Designing a nanobody against a Bradyrhizobium NYN domain-containing protein

The site on this NYN domain-containing protein from Bradyrhizobium is largely helical, with a tryptophan and aliphatic side chains set among acidic and basic ones. A binder has to cover the greasy surface without stranding the neighbouring charges away from water. All structures and binding outcomes here were computed, and none was measured.

Target: MTGRRALFIDGANLDRTARNLGFEIDYKRLLLEFEKSGSIVRSYFYLAIRESAAGDVQRLTDWLEVNRFTVRTKLIRRHEDEGRRSRRSIGIDLAIDALEIAPQLDELFLFSGDGDFRALVEAVQRLGVRVTVVSSLQTTPAMASEELRRQADAFLELATLRNSIQR

Starting nanobody: QVQLQESGGGLVQAGGSLRLSCAASGSFSGYSLTGWYRQAPGKQRELVAAINTDGRTRYANSVKGRFTISRDNAANTVYLQMNSLKPEDTAVYYCNVFELPSLFDIADYWGQGTQVTVSS

Computed backbone of the complex, before any changes:
Amino acid sequence: MTGRRALFIDGANLDRTARNLGFEIDYKRLLLEFEKSGSIVRSYFYLAIRESAAGDVQRLTDWLEVNRFTVRTKLIRRHEDEGRRSRRSIGIDLAIDALEIAPQLDELFLFSGDGDFRALVEAVQRLGVRVTVVSSLQTTPAMASEELRRQADAFLELATLRNSIQR
Amino acid sequence: QVQLQESGGGLVQAGGSLRLSCAASGSFSGYSLTGWYRQAPGKQRELVAAINTDGRTRYANSVKGRFTISRDNAANTVYLQMNSLKPEDTAVYYCNVFELPSLFDIADYWGQGTQVTVSS
């Protein structure tokens, strides 16, 4: 595989998916696993962080950046409505970044099962980019939405990566 | 539980050098980020320099070219060589060990801090 590739990681969604499968992700190993098949132009990591954990955001961001991720964060306030707004906003940040870099890519990996990304996947595909969705059908309930999976060029079941990316 | 012992702070003239040391009570894990943060009065704590177990480093823009972080795994110690010090480097410098077992279950260890004062 010799194309220009990028990873787009919906942090909370991916972490929850792995936990539902019974494991925790080693994000250094995840990056190494995807580098085996070709170069990675950029690895984006998206986090909505609760206000109660805001003191940890700096060092989490520092850890991710030292380990070659480009980090985007949004602070979730304790109020329930603000939490939903912050989650939707981080998805918009992901979509903007993806569309901005897509003309430079051959392949995009979306680490999320959230069906709200279906329209983004279609838009990236129209720019000539193959999209692989990384999520799971083996969780209860299934984390990957049917609409998102059907839209993607390929679907990669997270459970098949367990041995290579688990802690 | 990891205990961190900082040393090497003090008073120095502008243009001078100091070397900070942070000795850990146990081995650094393969998933840790170790480094130095600083806090001047009335300001937020900021990253100065960090190093992971693979030797990858990150520096604040304000210290690039002047400060060097390194680690000695045999001594379980992280060092910060600070050259060409400026009065704006005056702050309490904290050693930190951060471990990321998962995104929402982290371990964070801090030293008590060492004062660095740079006189003009």

Numbering is sequential along each chain, with no antibody scheme. All swaps were in the binder, and each mutant was built on and compared with the baseline, the best design up to that point.

Mutant 1. L33F replaced a CDR1 leucine that lay against target D62, W63 and V66. The variant looked like neither a better nor a worse binder in the prediction, and the baseline stood. Phenylalanine covered the same residues, suggesting room for a ring but little to gain from one. Nearby, binder G30 lost target K28 and Y31 lost target D26, while S32 gained a hydrogen bond to target W63.

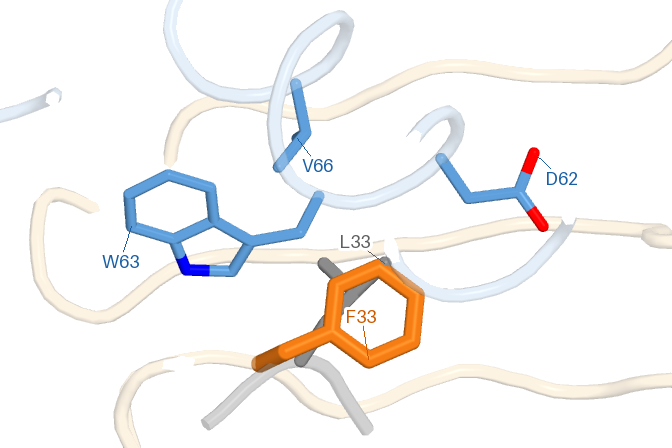
L33F beside target D62, W63 and V66, with the old side chain gray, the new one orange and target residues blue. Only one of the repeated predictions is pictured each time, with dashes for its possible hydrogen bonds; only those that persist from model to model count as bonds in the text.

Mutant 2. Y31F came with R56K and R58W. In CDR1, Y31 had hydrogen-bonded to target D26 and, through a backbone contact, W63; in CDR2, R56 lay against target R68, and R58 against E65 and V66. Carrying these swaps, the binder was predicted to bind far worse. No reliable docked arrangement emerged, so the loss could not be traced to any one swap.

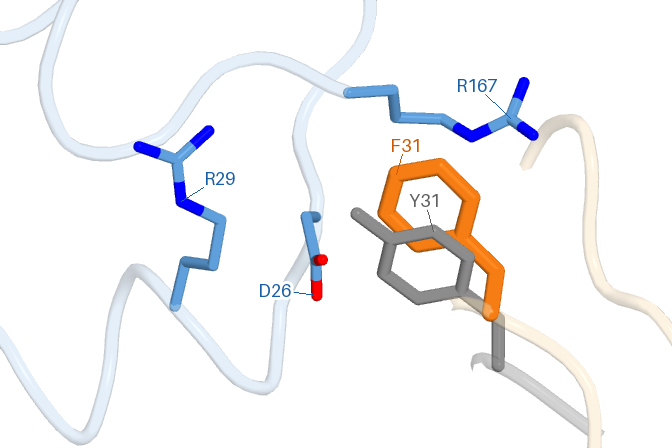
Y31F with target D26, R29 and R167.

Mutant 3. Y31F was paired with R56P, removing the hydroxyl near target D26 and the arginine beside target R68. Introduced into the baseline, the pair produced a large loss in predicted binding and left the complex undefined. Y31F was common to this mutant and the previous one, but both also changed R56, so the hydroxyl could not be singled out.

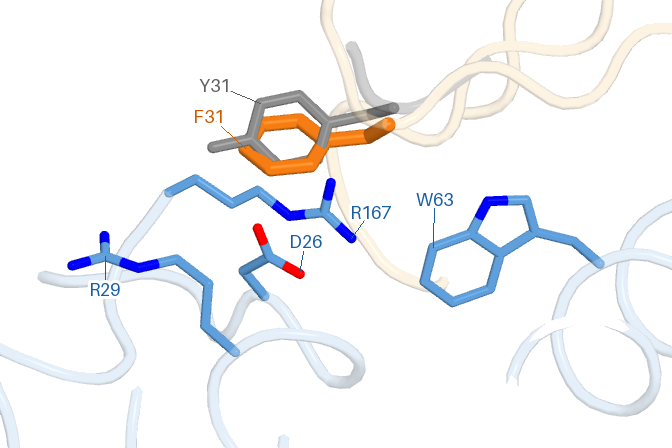
Y31F with target D26, R29, W63 and R167.

Mutant 4. N52M changed a CDR2 asparagine that touched target V66 and hydrogen-bonded to N67, and L100W enlarged a CDR3 leucine resting on target L60 and W63. The modelled hold on the target became much looser, with no trustworthy placement. Methionine lacks the amide for that hydrogen bond, and tryptophan may have been too bulky; either could have contributed.

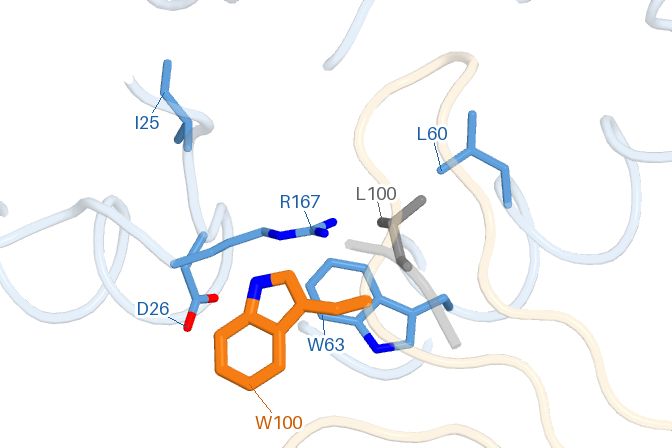
L100W with target I25, D26, L60, W63 and R167.

Mutant 5. D54Q neutralized the CDR2 partner in a salt bridge with target K28, while F98V shrank a CDR3 ring lying across target R59, L60 and W63. The variant looked like a far worse binder, and the prediction settled on no clear complex. Giving up a charge pair and hydrophobic cover together was plausibly too costly.

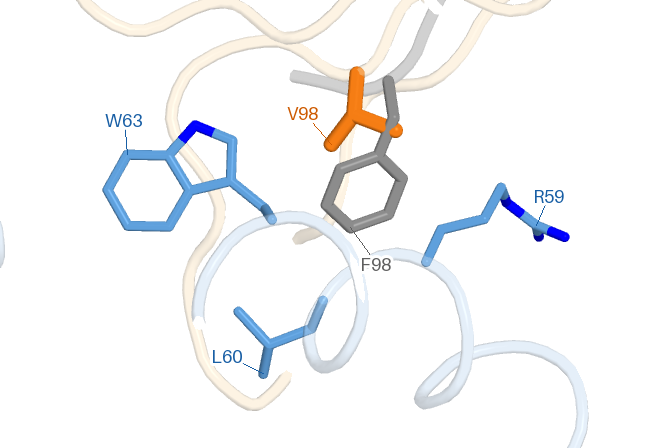
F98V with target R59, L60 and W63.

Mutant 6. F104S and I106V trimmed CDR3, where F104 had touched target A12 and D15, and I106 target D56. With both swaps, the binder was predicted to bind better, and this became the baseline. Neither new side chain kept a stable contact, and binder S102 lost its hydrogen bond to target R19. The contacts therefore offered no clear explanation, though taking greasy groups off the target's aspartates may have let those charges stay hydrated.

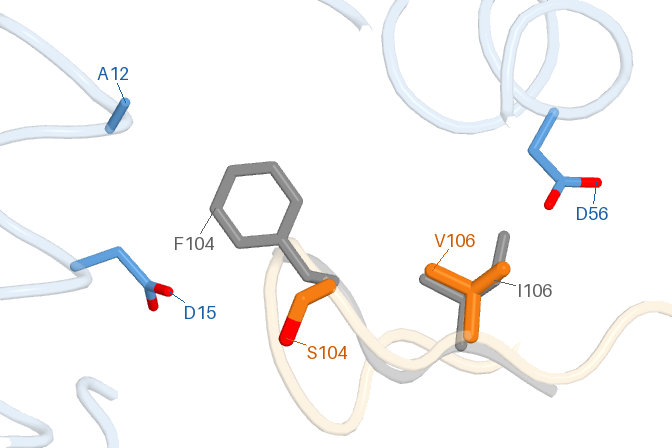
F104S and I106V with target A12, D15 and D56.

Mutant 7. Y31L, L33F and F98A were combined. Y31 had contacted target D26, W63 and R167; L33 had covered target D62, W63 and V66; F98 had spanned target R59, L60 and W63. The swaps produced a loss in predicted binding. L31 and A98 fell out of contact, and F33 no longer reached V66. Since L33F alone had been neutral earlier, the smaller side chains were the likelier cause.

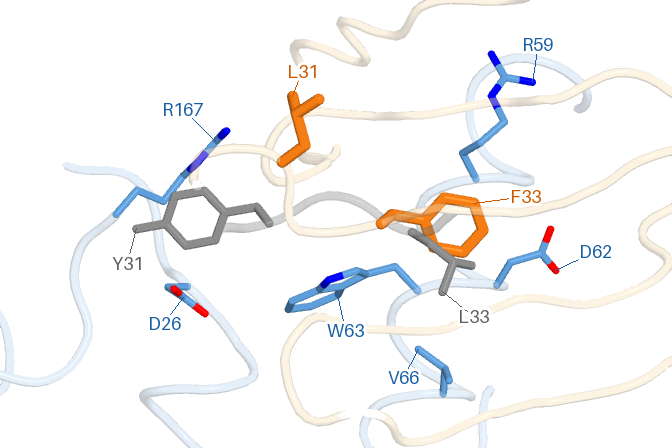
L33F and Y31L with target D26, R59, D62, W63, V66 and R167.

Mutant 8. R56W and R58V replaced both CDR2 arginines. In this baseline, R56 hydrogen-bonded to the backbone of target V66 and lay against R68, while R58 formed a salt bridge with target E65. The computed hold was far looser, and the binder could not be placed reliably. Relieving the like-charge approach to R68 apparently did not make up for removing the polar partners.

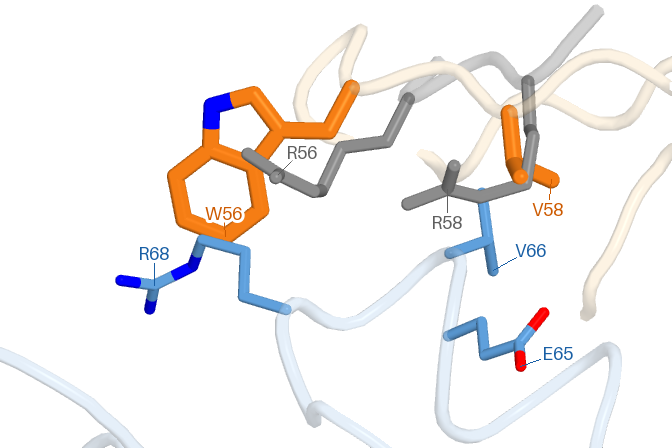
R56W and R58V with target E65, V66 and R68.

Mutant 9. N96Q lengthened by one methylene a CDR3 side chain that sat against target R59. In the model, this variant looked like a far worse binder. Glutamine only grazed R59, and binder Y31 lost contacts with target D26, W63 and R167. Because the amide was retained, the likely problem was length: this spot seemed to need a close fit.

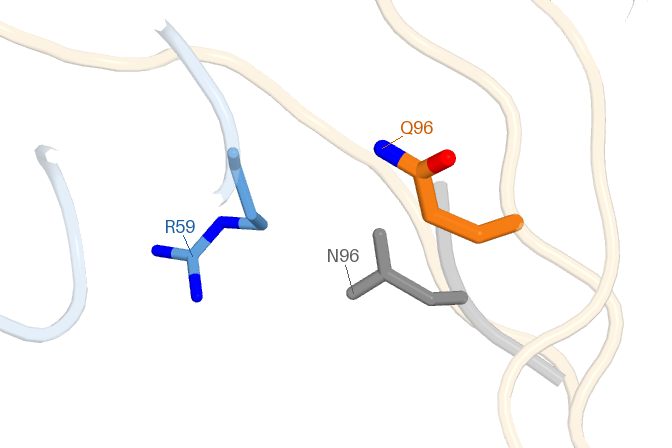
N96Q with target R59.

Mutant 10. L33G removed the side chain covering target D62, W63 and V66, and R58D reversed the charge facing target E65. Carrying both, the binder was expected to bind far worse, and no credible complex formed. Glycine would leave hydrophobic surface bare and aspartate would repel E65, but their shares could not be separated.

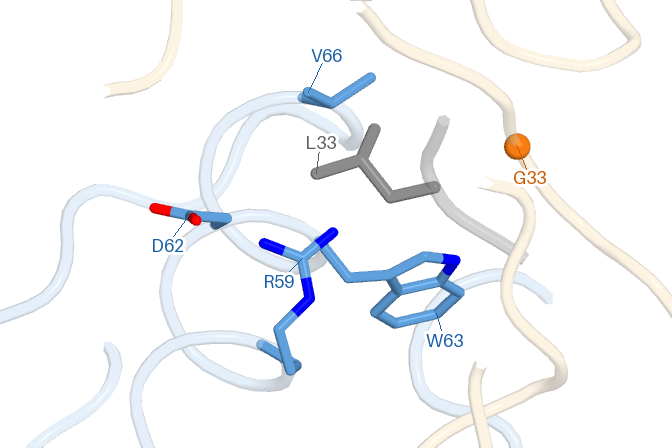
L33G with target R59, D62, W63 and V66.

Mutant 11. G30I added bulk at a CDR1 glycine with a backbone hydrogen bond to target K28. L100G stripped the leucine from target L60 and W63, at a position also backbone-bonded to target R167. Together they produced a large loss in predicted binding. I30 hardly met K28, G100 only brushed W63 and R167, and binder L103 lost target Y27. Lost packing, altered loop flexibility or both could have been responsible.

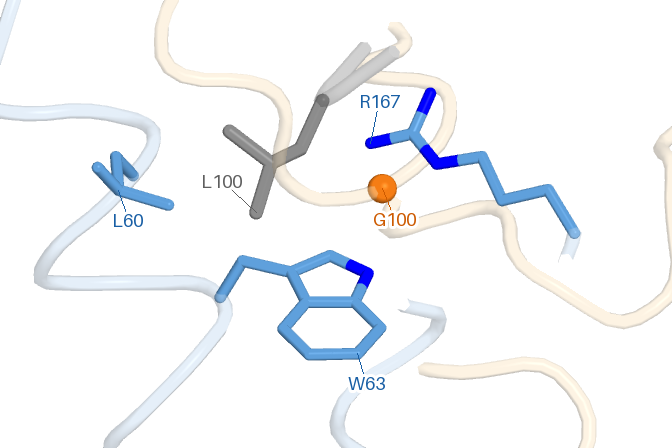
L100G with target L60, W63 and R167.

Mutant 12. L33E, T53E and N96D put acids where L33 had covered target D62, W63 and V66, T53 had hydrogen-bonded to target K28, and N96 had met target R59. The predicted hold was much looser, with no dependable binding geometry. Acids near K28 and R59 look reasonable on paper, but a carboxylate pressed against D62 and W63 may have outweighed any benefit.

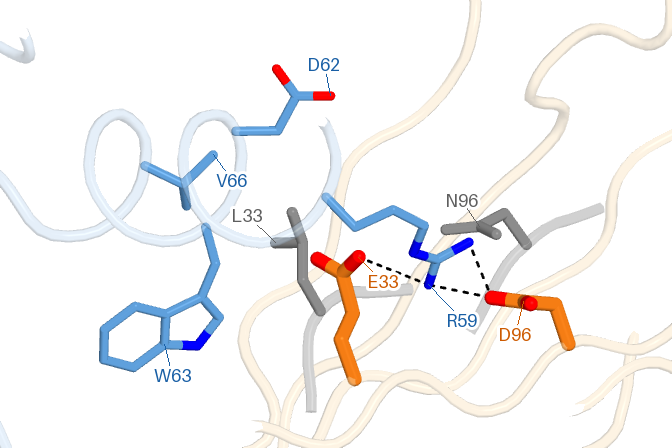
L33E and N96D with target R59, D62, W63 and V66.

Mutant 13. D54P, on its own, replaced the aspartate paired with target K28. The variant looked like a far worse binder in the calculation. Proline scarcely reached K28, and neighbouring T53 lost its hydrogen bond to the same lysine. This suggested that the CDR2 hold on K28 mattered, although proline may have distorted the turn as well as removing the charge.

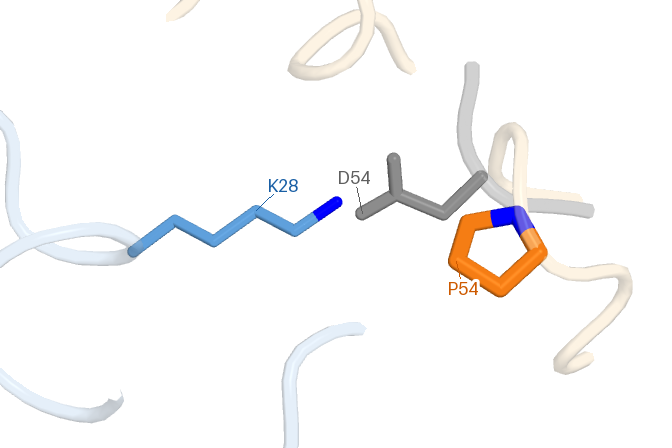
D54P with target K28.

Mutant 14. P101R replaced a CDR3 proline that made a backbone hydrogen bond with target R167. Carrying it, the binder was predicted to bind better, and the swap entered the baseline. The same hydrogen bond persisted and no new contact appeared, so the contacts did not explain the gain. Releasing the proline's backbone constraint may have let the loop settle more comfortably.

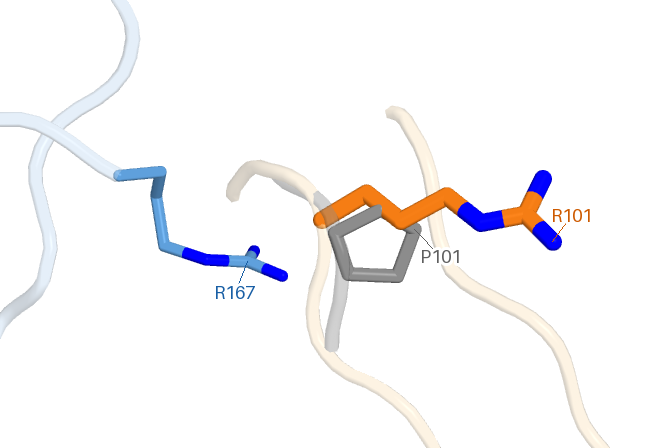
P101R with target R167.

Mutant 15. F28I and T34V changed CDR1 residues with no lasting target contact, while R58K changed the arginine that touched target V66 and paired with E65. The swaps produced a gain in predicted binding and were all carried forward. K58 gave up V66 but bridged both target D62 and E65. Binder S32 hydrogen-bonded to target W63 as Y31 withdrew. Lysine's fit between the acids is an attractive explanation, but I28 and V34, though still out of contact, may have reshaped CDR1.

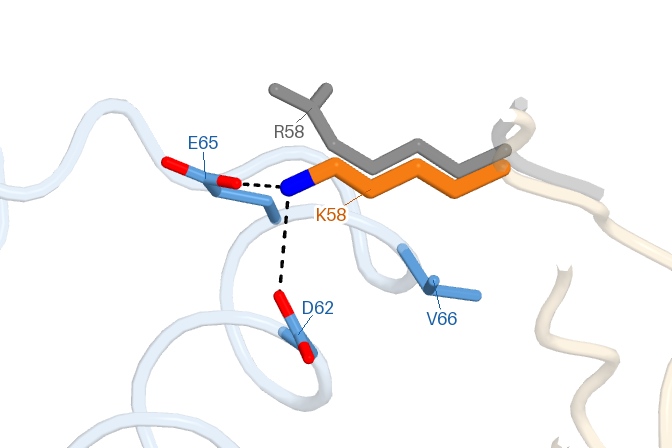
R58K with target D62, E65 and V66.

Mutant 16. R56Y replaced the arginine that bonded to the backbone of target V66 and lay against R68, and R101G removed a side chain now resting on target R167. The modelled hold became far looser. Y56 kept R68 but lost the hydrogen bond, G101 merely skimmed target E24 and R167, and binder D54 lost its salt bridge with target K28. These losses probably outweighed any relief from separating like charges.

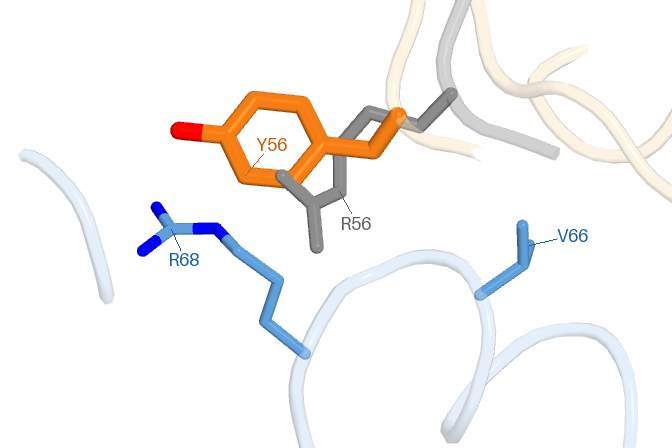
R56Y with target V66 and R68.

The best design was mutant 15, carrying F28I, T34V, R58K, P101R, F104S and I106V. It was predicted to bind far better than the starting nanobody, with a confidently modelled interface.

Final nanobody: QVQLQESGGGLVQAGGSLRLSCAASGSISGYSLVGWYRQAPGKQRELVAAINTDGRTKYANSVKGRFTISRDNAANTVYLQMNSLKPEDTAVYYCNVFELRSLSDVADYWGQGTQVTVSS

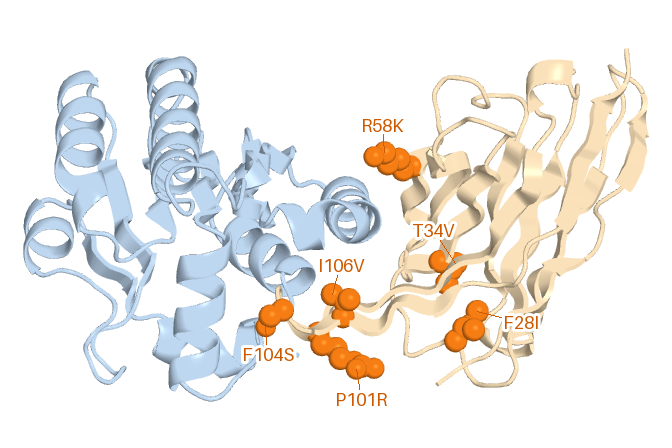
The final complex, with the target pale blue, the binder pale orange and side chains that differ from the start as orange spheres.

The predictions favor a hydrophobic centre with well-fitted polar partners around it. Binder L33, F98 and L100 covered target W63 and its neighbours L60 and V66, with leucine or phenylalanine serving at 33. Binder L103, never varied, reached target Y27, F45 and L47. Around this centre, the favored arrangement has a short asparagine at 96 against target R59, T53 and an acidic D54 at target K28, N52 bonded to target N67, R56 bonded to the backbone of target V66, and a lysine at 58 between target D62 and E65. In CDR3, it has arginine at 101 and smaller side chains at 104 and 106.

The models argue against lengthening residue 96 or putting proline at 54. On the weaker evidence of combined swaps, they also disfavor shrinking the hydrophobic centre, charging position 33 and replacing R56, despite its positively charged neighbour on the target.